The target is the 3' DNA-binding domain-containing primosomal protein N' from a Bacillota bacterium: MIHSLSGGVIAENGVATYAKVDVAGTPCWYLSPRRLEAGTRVVVPFGRSGRAEGTVLRCEDCTPQTAPVPANRARSILRILKEPCENS

Our starting design is a 91-residue minibinder: SPMTIEELIDQLEDEDDREVMKVIVQLAKRDPAHPERNKKYLDMMMTLIQRIVAAQAAGDEAEAERLLDKLFMLANRFQNGEEPEDPSFLD

Predicted starting complex, target first:
């Protein structure tokens, strides 16, 4: 039995990391490749065909029974934006 | 010699890009509803990743970033249930 949640892999038992992301005042849930700290900036699918920047509010590791959206219907974070890095 | 998409993803320089793409690929492989559409997405993603890795190896950061933007646009279309772009999108 494998219980790994790291590396962006949905576990064989269906456990996955979800991020609640605020996109311009609208909180939405997305699959996340890993736990992210609150305040992390991300790019997510938003609307029918668009992308938007949002801010992570919190993350949860969810079973299929506790997931806010089934993993096979959930959309995933597209990019994790780095904090501004001086001279790097 | 053909590499798997997972092996190609591991060659991306950015750890977060690798982790995001692992989720996207897993979603595409596990979705039983559109196997032919999902195969097209996976094939196009493999082509883009091969070119990204080549651009990174050549030190062409601008080309690598241009292709990365295309890769994540494609991932977004996949997640929205759309048909993949025409193959010329990869150019």
């Amino acid at each position: 039995m494998i219980h790994s949640l790291s590396g962006g892999v949905i576990a064989e038992n269906g456990v996955a990391t979800y991020a609640k992301v605020d996109v311009a005042g609208t909180p939405c849930w997305y699959l996340s490749p890993r736990r992210l700290e609150a305040g992390t900036r991300v790019v997510v699918p938003f609307g029918r065909s668009g992308r938007a920047e949002g801010t992570v509010l919190r993350c949860e590791d969810c079973t299929p029974q506790t997931a806010p959206v089934p993993a096979n219907r959930a959309r995933s974070i597209l990019r994790i934006l780095k904090e501004p890095c001086e001279n790097s | 010699s053909p590499m798997t998409i997972e092996e190609l993803i591991d060659q991306l320089e950015d750890e977060d890009d690798r982790e995001v793409m692992k989720v996207i690929v897993q979603l595409a492989k596990r979705d039983p509803a559109h196997p032919e559409r999902n195969k097209k997405y996976l094939d196009m993603m493999m082509t883009l990743i091969q070119r990204i890795v080549a651009a990174q190896a050549a030190g062409d950061e601008a080309e690598a970033e241009r292709l990365l933007d295309k890769l994540f646009m494609l991932a977004n279309r996949f997640q929205n249930g759309e048909e993949p772009e025409d193959p010329s999108f990869l150019d």

The site on the target has two nonpolar patches, one around Ile10, Leu31 and Pro33, the other around Pro45 and Leu78. Near them lie the positively charged Arg34, Arg51, Arg79 and Lys82. The binder meets this surface mainly with helices 2 and 4. However plausible they look, all the structures and binding effects here are computed, not measured.

We begin with Glu19→Met + Arg30→Trp, both in helix 2. Glu19 lies against the target's Pro33 and forms a salt bridge with its Arg34, while Arg30 only grazes its Ile10 and Ala11. Here's the takeaway: predicted binding holds steady, so we keep the starting design. Met19 rests on the target's Pro33 and Arg34, and Trp30 on its Ile2 and Ile10. The added packing may simply offset the lost charge pair.

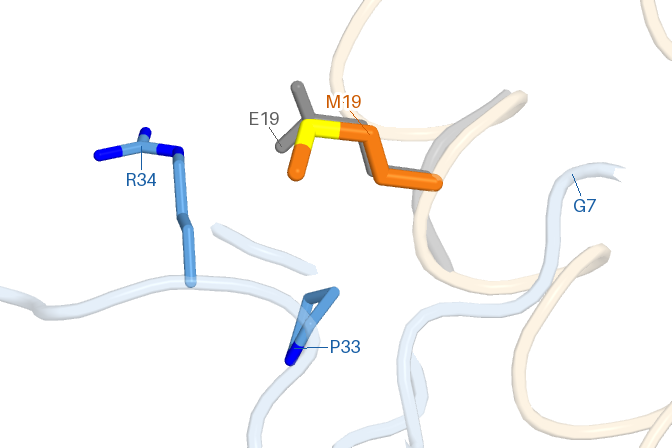
Glu19→Met beside the target's Pro33 and Arg34, with the old side chain gray, the new one orange and target residues blue. The close-ups each come from a single predicted structure, whose polar contacts are dashed; the text goes by what most predictions agree on, which may be fewer bonds.

Next comes Arg30→Glu + Asp69→Asn + Glu82→Phe. Asp69, in helix 4, pairs with the target's Arg51, and the other two scarcely reach the target. Compared with the best design so far, this produces much looser predicted binding. No reliable pose emerges. Neutralizing Asp69 is a reasonable suspect, but we cannot separate the three mutations.

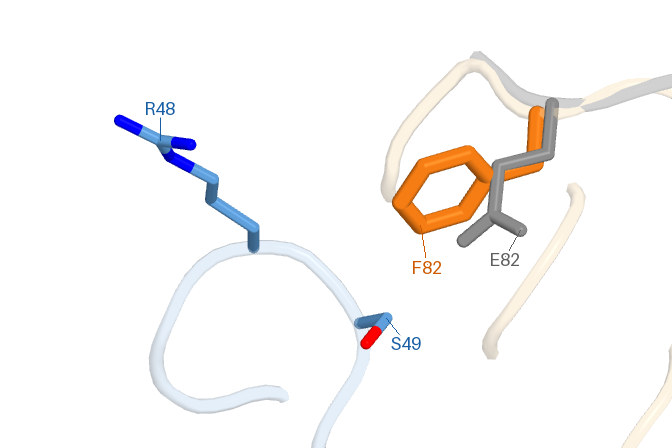
Glu82→Phe, laid onto the earlier pose, near the target's Arg48 and Ser49.

Now take Ile24→Leu + Asn76→Trp + Gln79→Trp. Ile24 brushes the target's Ser76. Asn76 hydrogen-bonds to the backbone of the target's Ser49 and Gly50, and Gln79 to that of its Ser76. Carrying these, the binder is probably far weaker. Again the pose is uncertain, and two bulky rings may be more than this stretch of helix 4 can fit against the target.

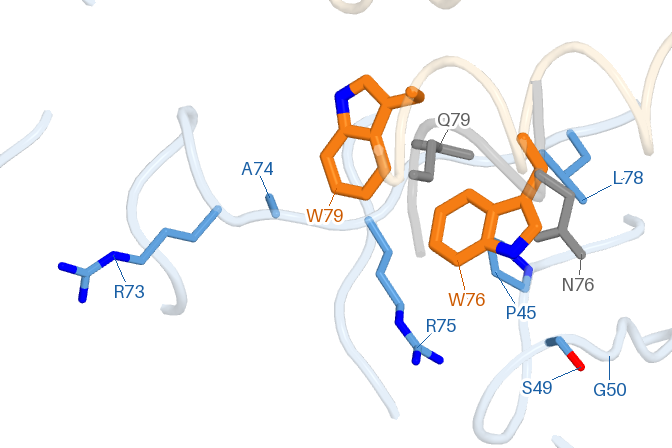
Asn76→Trp + Gln79→Trp near the target's Pro45, Ser49, Gly50 and Arg75.

Round four is Val23→Ser + Gln26→Glu + Asp69→Asn. Val23 touches the target's Pro33, Gln26 hydrogen-bonds to its Ile10 backbone, and Asp69 holds its Arg51. The prediction is that binding deteriorates sharply, with no trustworthy pose. Asp69→Asn is a suspect once more, though so is a polar serine on a nonpolar patch.

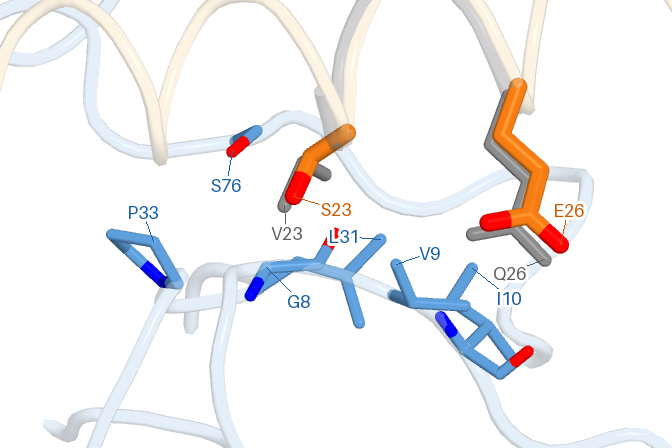
Val23→Ser + Gln26→Glu, laid onto the earlier pose, by the target's Ile10, Leu31 and Pro33.

Then we have Glu19→Met + Val23→Leu, at two residues that share the target's Pro33, with Glu19 also bridging to its Arg34. The pair produces tighter predicted binding and becomes the best design so far. Leu23 reaches the target's Val9, Ile10, Leu31, Ser32, Pro33 and Ser76, and the binder's Val20 now meets that proline too. Since Met19 brought no gain alongside Trp30, the likelier cause is the longer leucine filling space that valine left open.

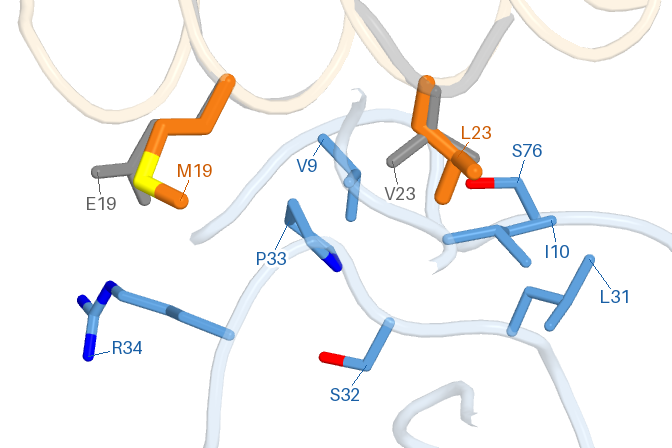
Val23→Leu + Glu19→Met against the target's Val9, Ile10, Leu31, Pro33 and Arg34.

On that background comes Leu12→Met + Asp17→Tyr. Leu12 sits in a loop with no lasting target contact, and Asp17, in helix 2, pairs with the target's Arg79. This binder is expected to be far weaker. Met12 still makes no steady contact. Tyr17 packs and hydrogen-bonds with the arginine but lacks a charge, and the binder's Asp16 loses the target's Lys82. Weakened charge pairing may be part of the explanation.

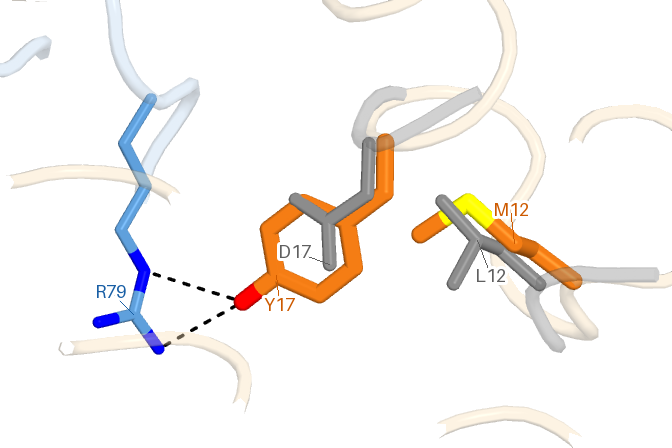
Asp17→Tyr + Leu12→Met, with the target's Arg79.

Round seven is Asp17→Tyr + Phe72→Ile + Glu82→Asn. Besides the Asp17 bridge, this involves Phe72, in helix 4, which covers the target's Leu78 and Arg79, and a loop glutamate that skims its Arg48 and Ser49. Predicted binding deteriorates. Ile72 retains only the target's Leu78, and Asn82 has no steady partner. Tyr17 behaves as before, with the Asp16 bridge again missing, so it may be the shared liability.

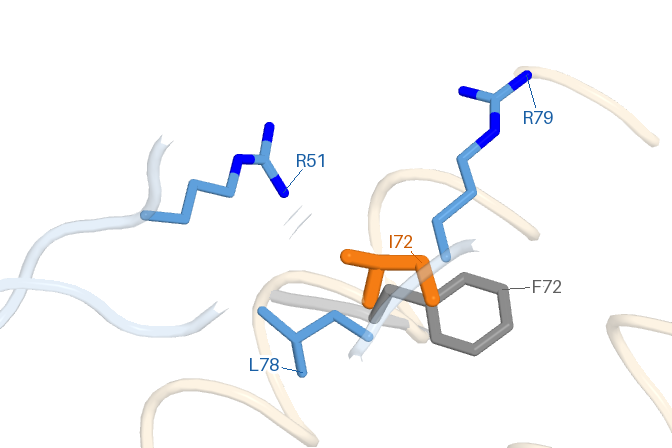
Phe72→Ile beside the target's Arg51, Leu78 and Arg79.

Consider Leu23→Val + Glu82→Tyr, which alters the residue touching much of the first nonpolar patch, along with that outlying glutamate. The modelled result is much looser binding. Tyr82 finds the target's Ser49, but Val23 gives up its Ile10, Ser32 and Ser76. That supports the value of leucine's reach, although the tyrosine could contribute to the drop.

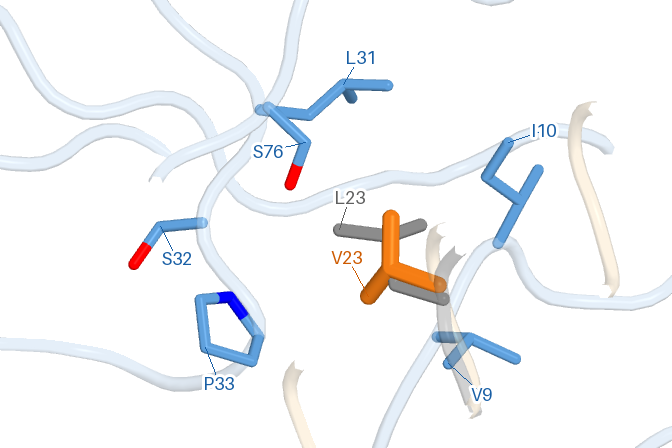
Leu23→Val among the target's Val9, Ile10, Leu31 and Pro33.

Next, Asp17→Glu + Glu65→Lys changes both acids that pair with the target's Arg79. With these, the binder is probably weaker. Neither new residue keeps a steady contact. Glu17 preserves the charge but apparently not the geometry, and Lys65 brings a positive charge where a negative one served.

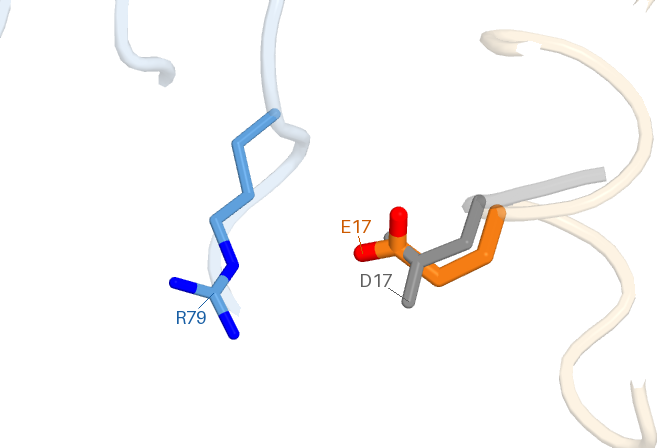
Asp17→Glu near the target's Arg79.

Round ten is Met19→Leu + Asn76→His. Met19 lies on the target's Pro33 and Arg34, while Asn76 bonds to its Ser49 and Gly50 backbone and touches its Arg51 and Leu78. The computed takeaway is a steep loss of binding. Yet Leu19 keeps the same partners, and His76 keeps the hydrogen bonds while adding packing. The contacts don't explain this, though the ring may be a cramped fit.

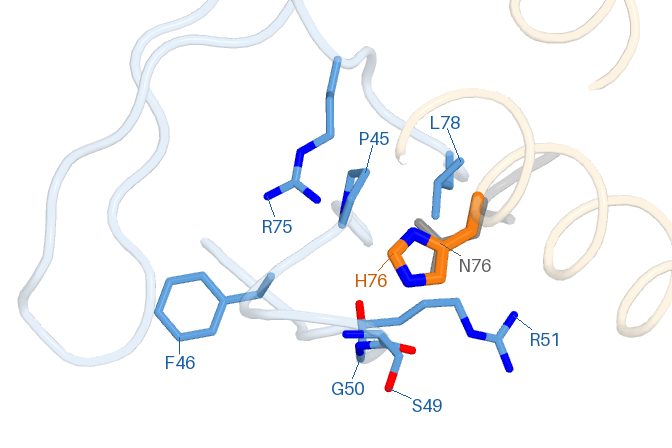
Asn76→His by the target's Pro45, Ser49, Gly50 and Arg51.

Now for Met21→Trp + Phe72→Ile + Asn76→Ala. Met21, in helix 2, has no steady target contact, Phe72 covers the target's Leu78 and Arg79, and Asn76 makes those backbone bonds. Together they produce tighter predicted binding, giving a new best design so far. Trp21 just reaches the target's Leu78, Ile72 keeps both partners, and Ala76 trades its hydrogen bonds for contact with the target's Pro45. The binder's Val20, Ile24 and Leu68 gain the target's Ile80, Leu78 and Arg79, respectively. Smaller side chains may let the helices settle closer, but no single mutation can claim the credit.

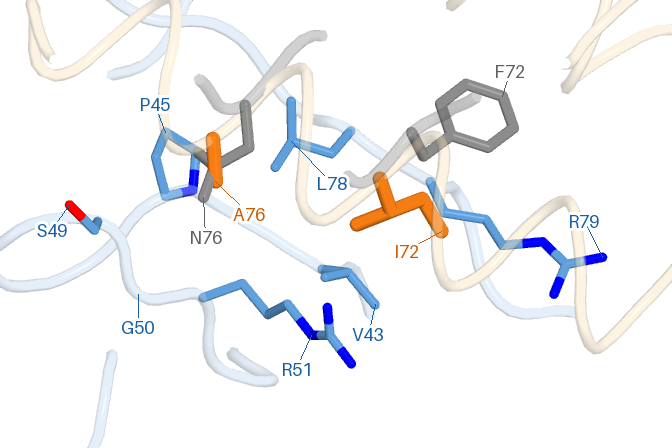
Asn76→Ala + Phe72→Ile facing the target's Pro45, Leu78 and Arg79.

From there we try Gln26→Ala + Glu82→Asn. Gln26 bonds to the backbone of the target's Val9 and Ile10, and Glu82 grazes its Arg48. This binder is probably no different in strength, and we don't adopt it. Ala26 touches the target's Ser6 instead, and Asn82 has no steady contact, so those hydrogen bonds seem dispensable.

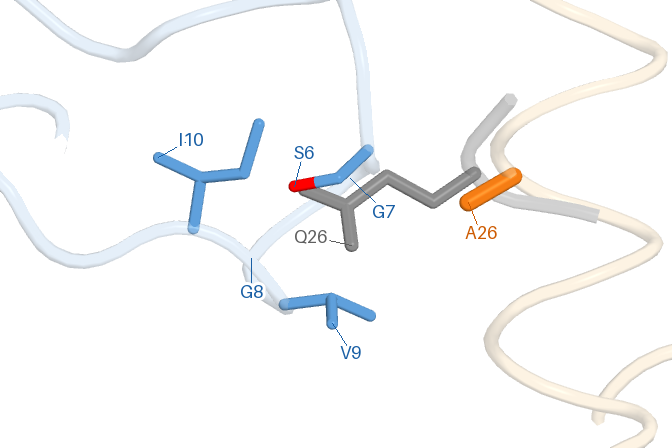
Gln26→Ala along the target's Ser6 to Ile10.

Round thirteen is Met19→Ser + Glu65→Leu + Arg77→Met. Met19 rests on the target's Pro33 and Arg34, Glu65 pairs with its Arg79, and Arg77 has no steady partner. Predicted binding holds steady, and nothing is carried forward. Ser19 keeps only the proline, Leu65 barely reaches the arginine, and Met77 adds no contact. Perhaps the binder's Asp17 is partner enough for that arginine.

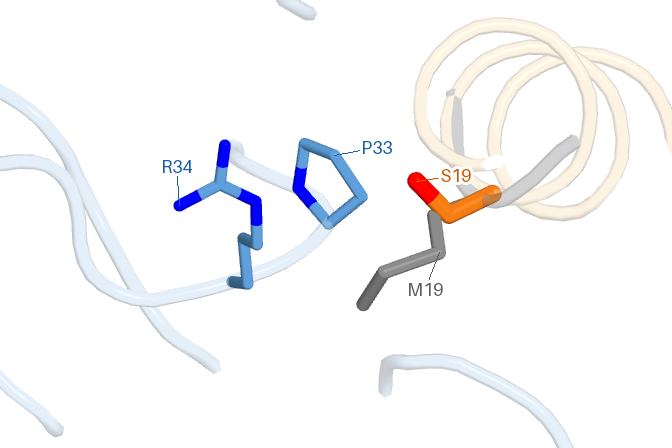
Met19→Ser beside the target's Pro33 and Arg34.

Then comes Gln79→Tyr + Asn80→Thr, in helix 4, where the old residues hydrogen-bond to the target's Ser76 and Arg75, respectively. The pair produces equivalent predicted binding and is set aside. Tyr79 keeps a bond to the serine and adds packing on the target's Pro45, while Thr80 loses contact. Gains and losses may cancel.

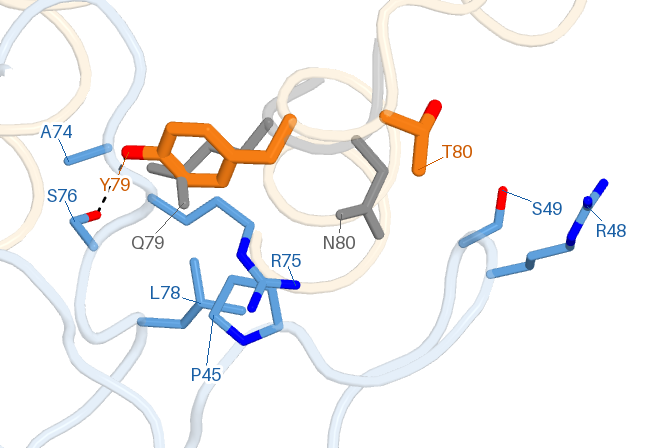
Gln79→Tyr + Asn80→Thr near the target's Pro45, Arg75 and Ser76.

Take Asp17→Tyr + Leu23→Met + Gln79→Arg. The old residues engage the target's Arg79, its first nonpolar patch and its Ser76, respectively. Carrying these, the binder is probably weaker. Arg79 of the binder still bonds to the serine, but Met23 misses the target's Ile10, and Tyr17 again replaces a salt bridge. The binder's Asp14 and Asp16 both lose the target's Lys82. Tyrosine at 17 is the recurring suspect, though it never appears alone.

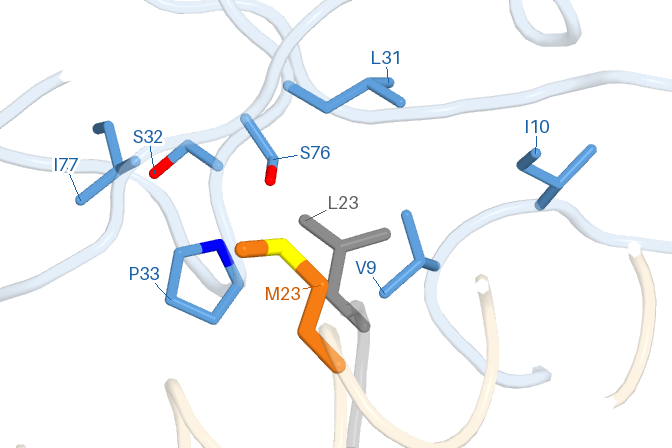
Leu23→Met against the target's Val9, Ile10, Leu31 and Pro33.

Round sixteen is Asp14→Met + Leu68→Ile + Glu82→Leu. Asp14, in a loop, pairs with the target's Lys82, Leu68 leans on its Arg79, and Glu82 skims its Arg48. Binding is predicted to stay level, so the best design so far stands. Ile68 keeps its contact, while Met14 and Leu82 have none that lasts. Both bridges to the target's Lys82 vanish, so their loss alone is unlikely to explain the Tyr17 results.

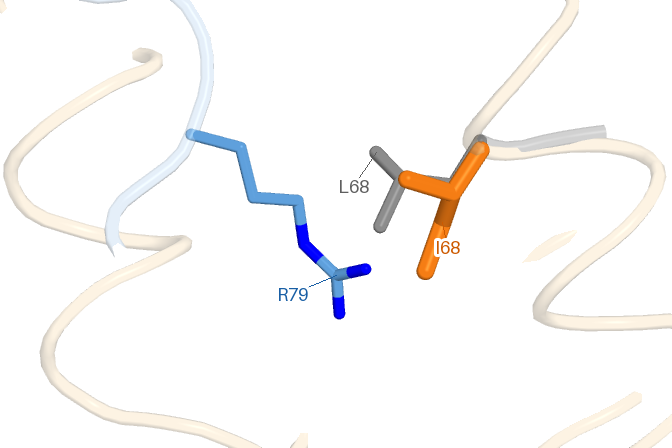
Leu68→Ile beside the target's Arg79.

Next is Asp14→Glu + Ile72→Arg + Glu82→Leu, revisiting those two loop acids along with the isoleucine on the target's Leu78 and Arg79. Modelled binding is equivalent, and again we keep what we have. Glu14 loses its bridge, and Leu82 touches the target's Ser49. Arg72 preserves the packing but sits close to the like charge of the target's Arg79, and the binder's Asp16 and Asp17 each lose a bridge. The contacts don't explain this tolerance, but even the Asp17 bridge appears not to be essential.

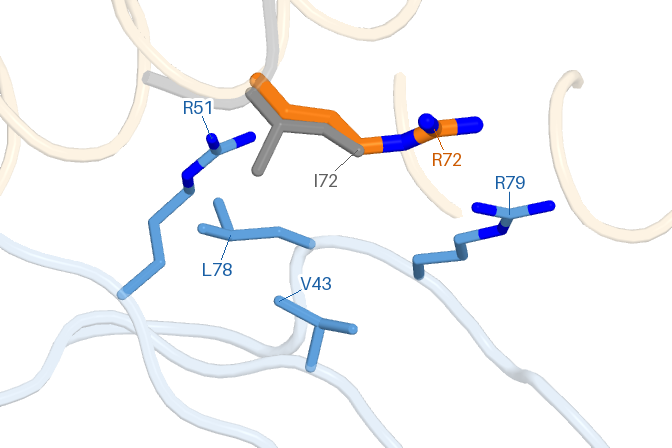
Ile72→Arg near the target's Arg51, Leu78 and Arg79.

Now consider Ile72→Met + Ala75→Phe + Ala76→Thr, all in helix 4. Ile72 covers the target's Leu78 and Arg79, Ala75 grazes that leucine, and Ala76 touches the target's Pro45. This binder is expected to be weaker. Met72 swaps the target's Arg79 for its Arg51, Phe75 meets its Leu78, and Thr76 loses the proline. The binder's Leu23, Ile24 and Met73 each drop a contact, suggesting that the added bulk props the surfaces apart.

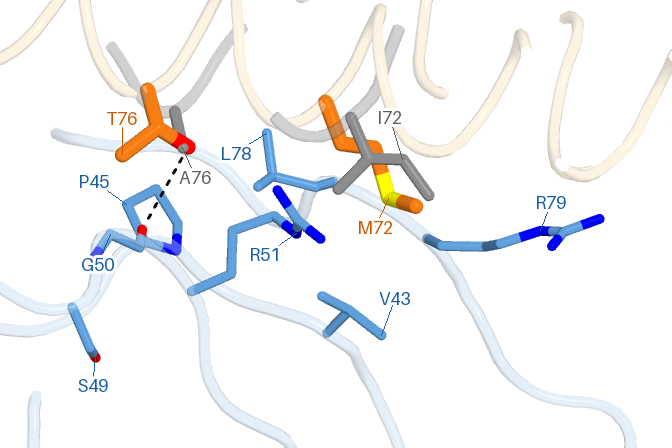
Ile72→Met + Ala76→Thr facing the target's Pro45, Arg51, Leu78 and Arg79.

The overall best is therefore the design from round eleven, carrying Glu19→Met + Met21→Trp + Val23→Leu + Phe72→Ile + Ala76 in place of asparagine. It is predicted to bind far better than the start, with a confidently modelled interface: SPMTIEELIDQLEDEDDRMVWKLIVQLAKRDPAHPERNKKYLDMMMTLIQRIVAAQAAGDEAEAERLLDKLIMLAARFQNGEEPEDPSFLD

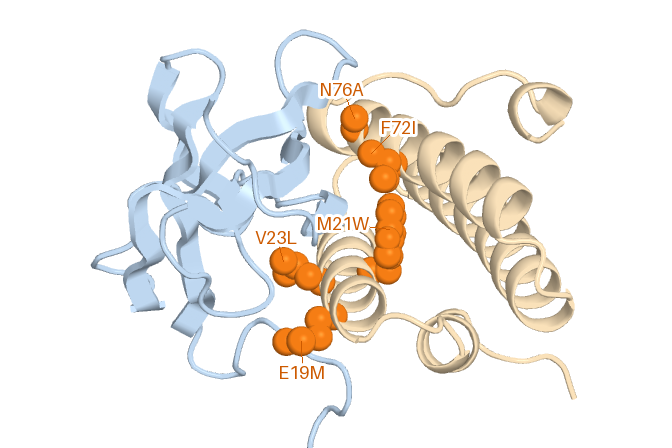
The final complex, with the target pale blue, the binder pale orange and the side chains that differ from the start as orange spheres.

So what does this target want? The predictions favor close nonpolar packing with acidic residues around it. On helix 2, they favor leucine at 23 for the patch around the target's Ile10, Leu31 and Pro33, supported by the binder's Val20, Ile24 and Leu27. On helix 4, they favor a small alanine at 76 against the target's Pro45, in combination with Ile72 over its Leu78 and Trp21 on helix 2.

They also favor keeping the binder's Asp17 and Asp69 opposite the target's Arg79 and Arg51, although neither is tested alone. Binder positions 14, 19 and 82 look more forgiving. Avoid shrinking position 23, enlarging position 76, placing tyrosine at 17, or changing both acidic partners of the target's Arg79 at once.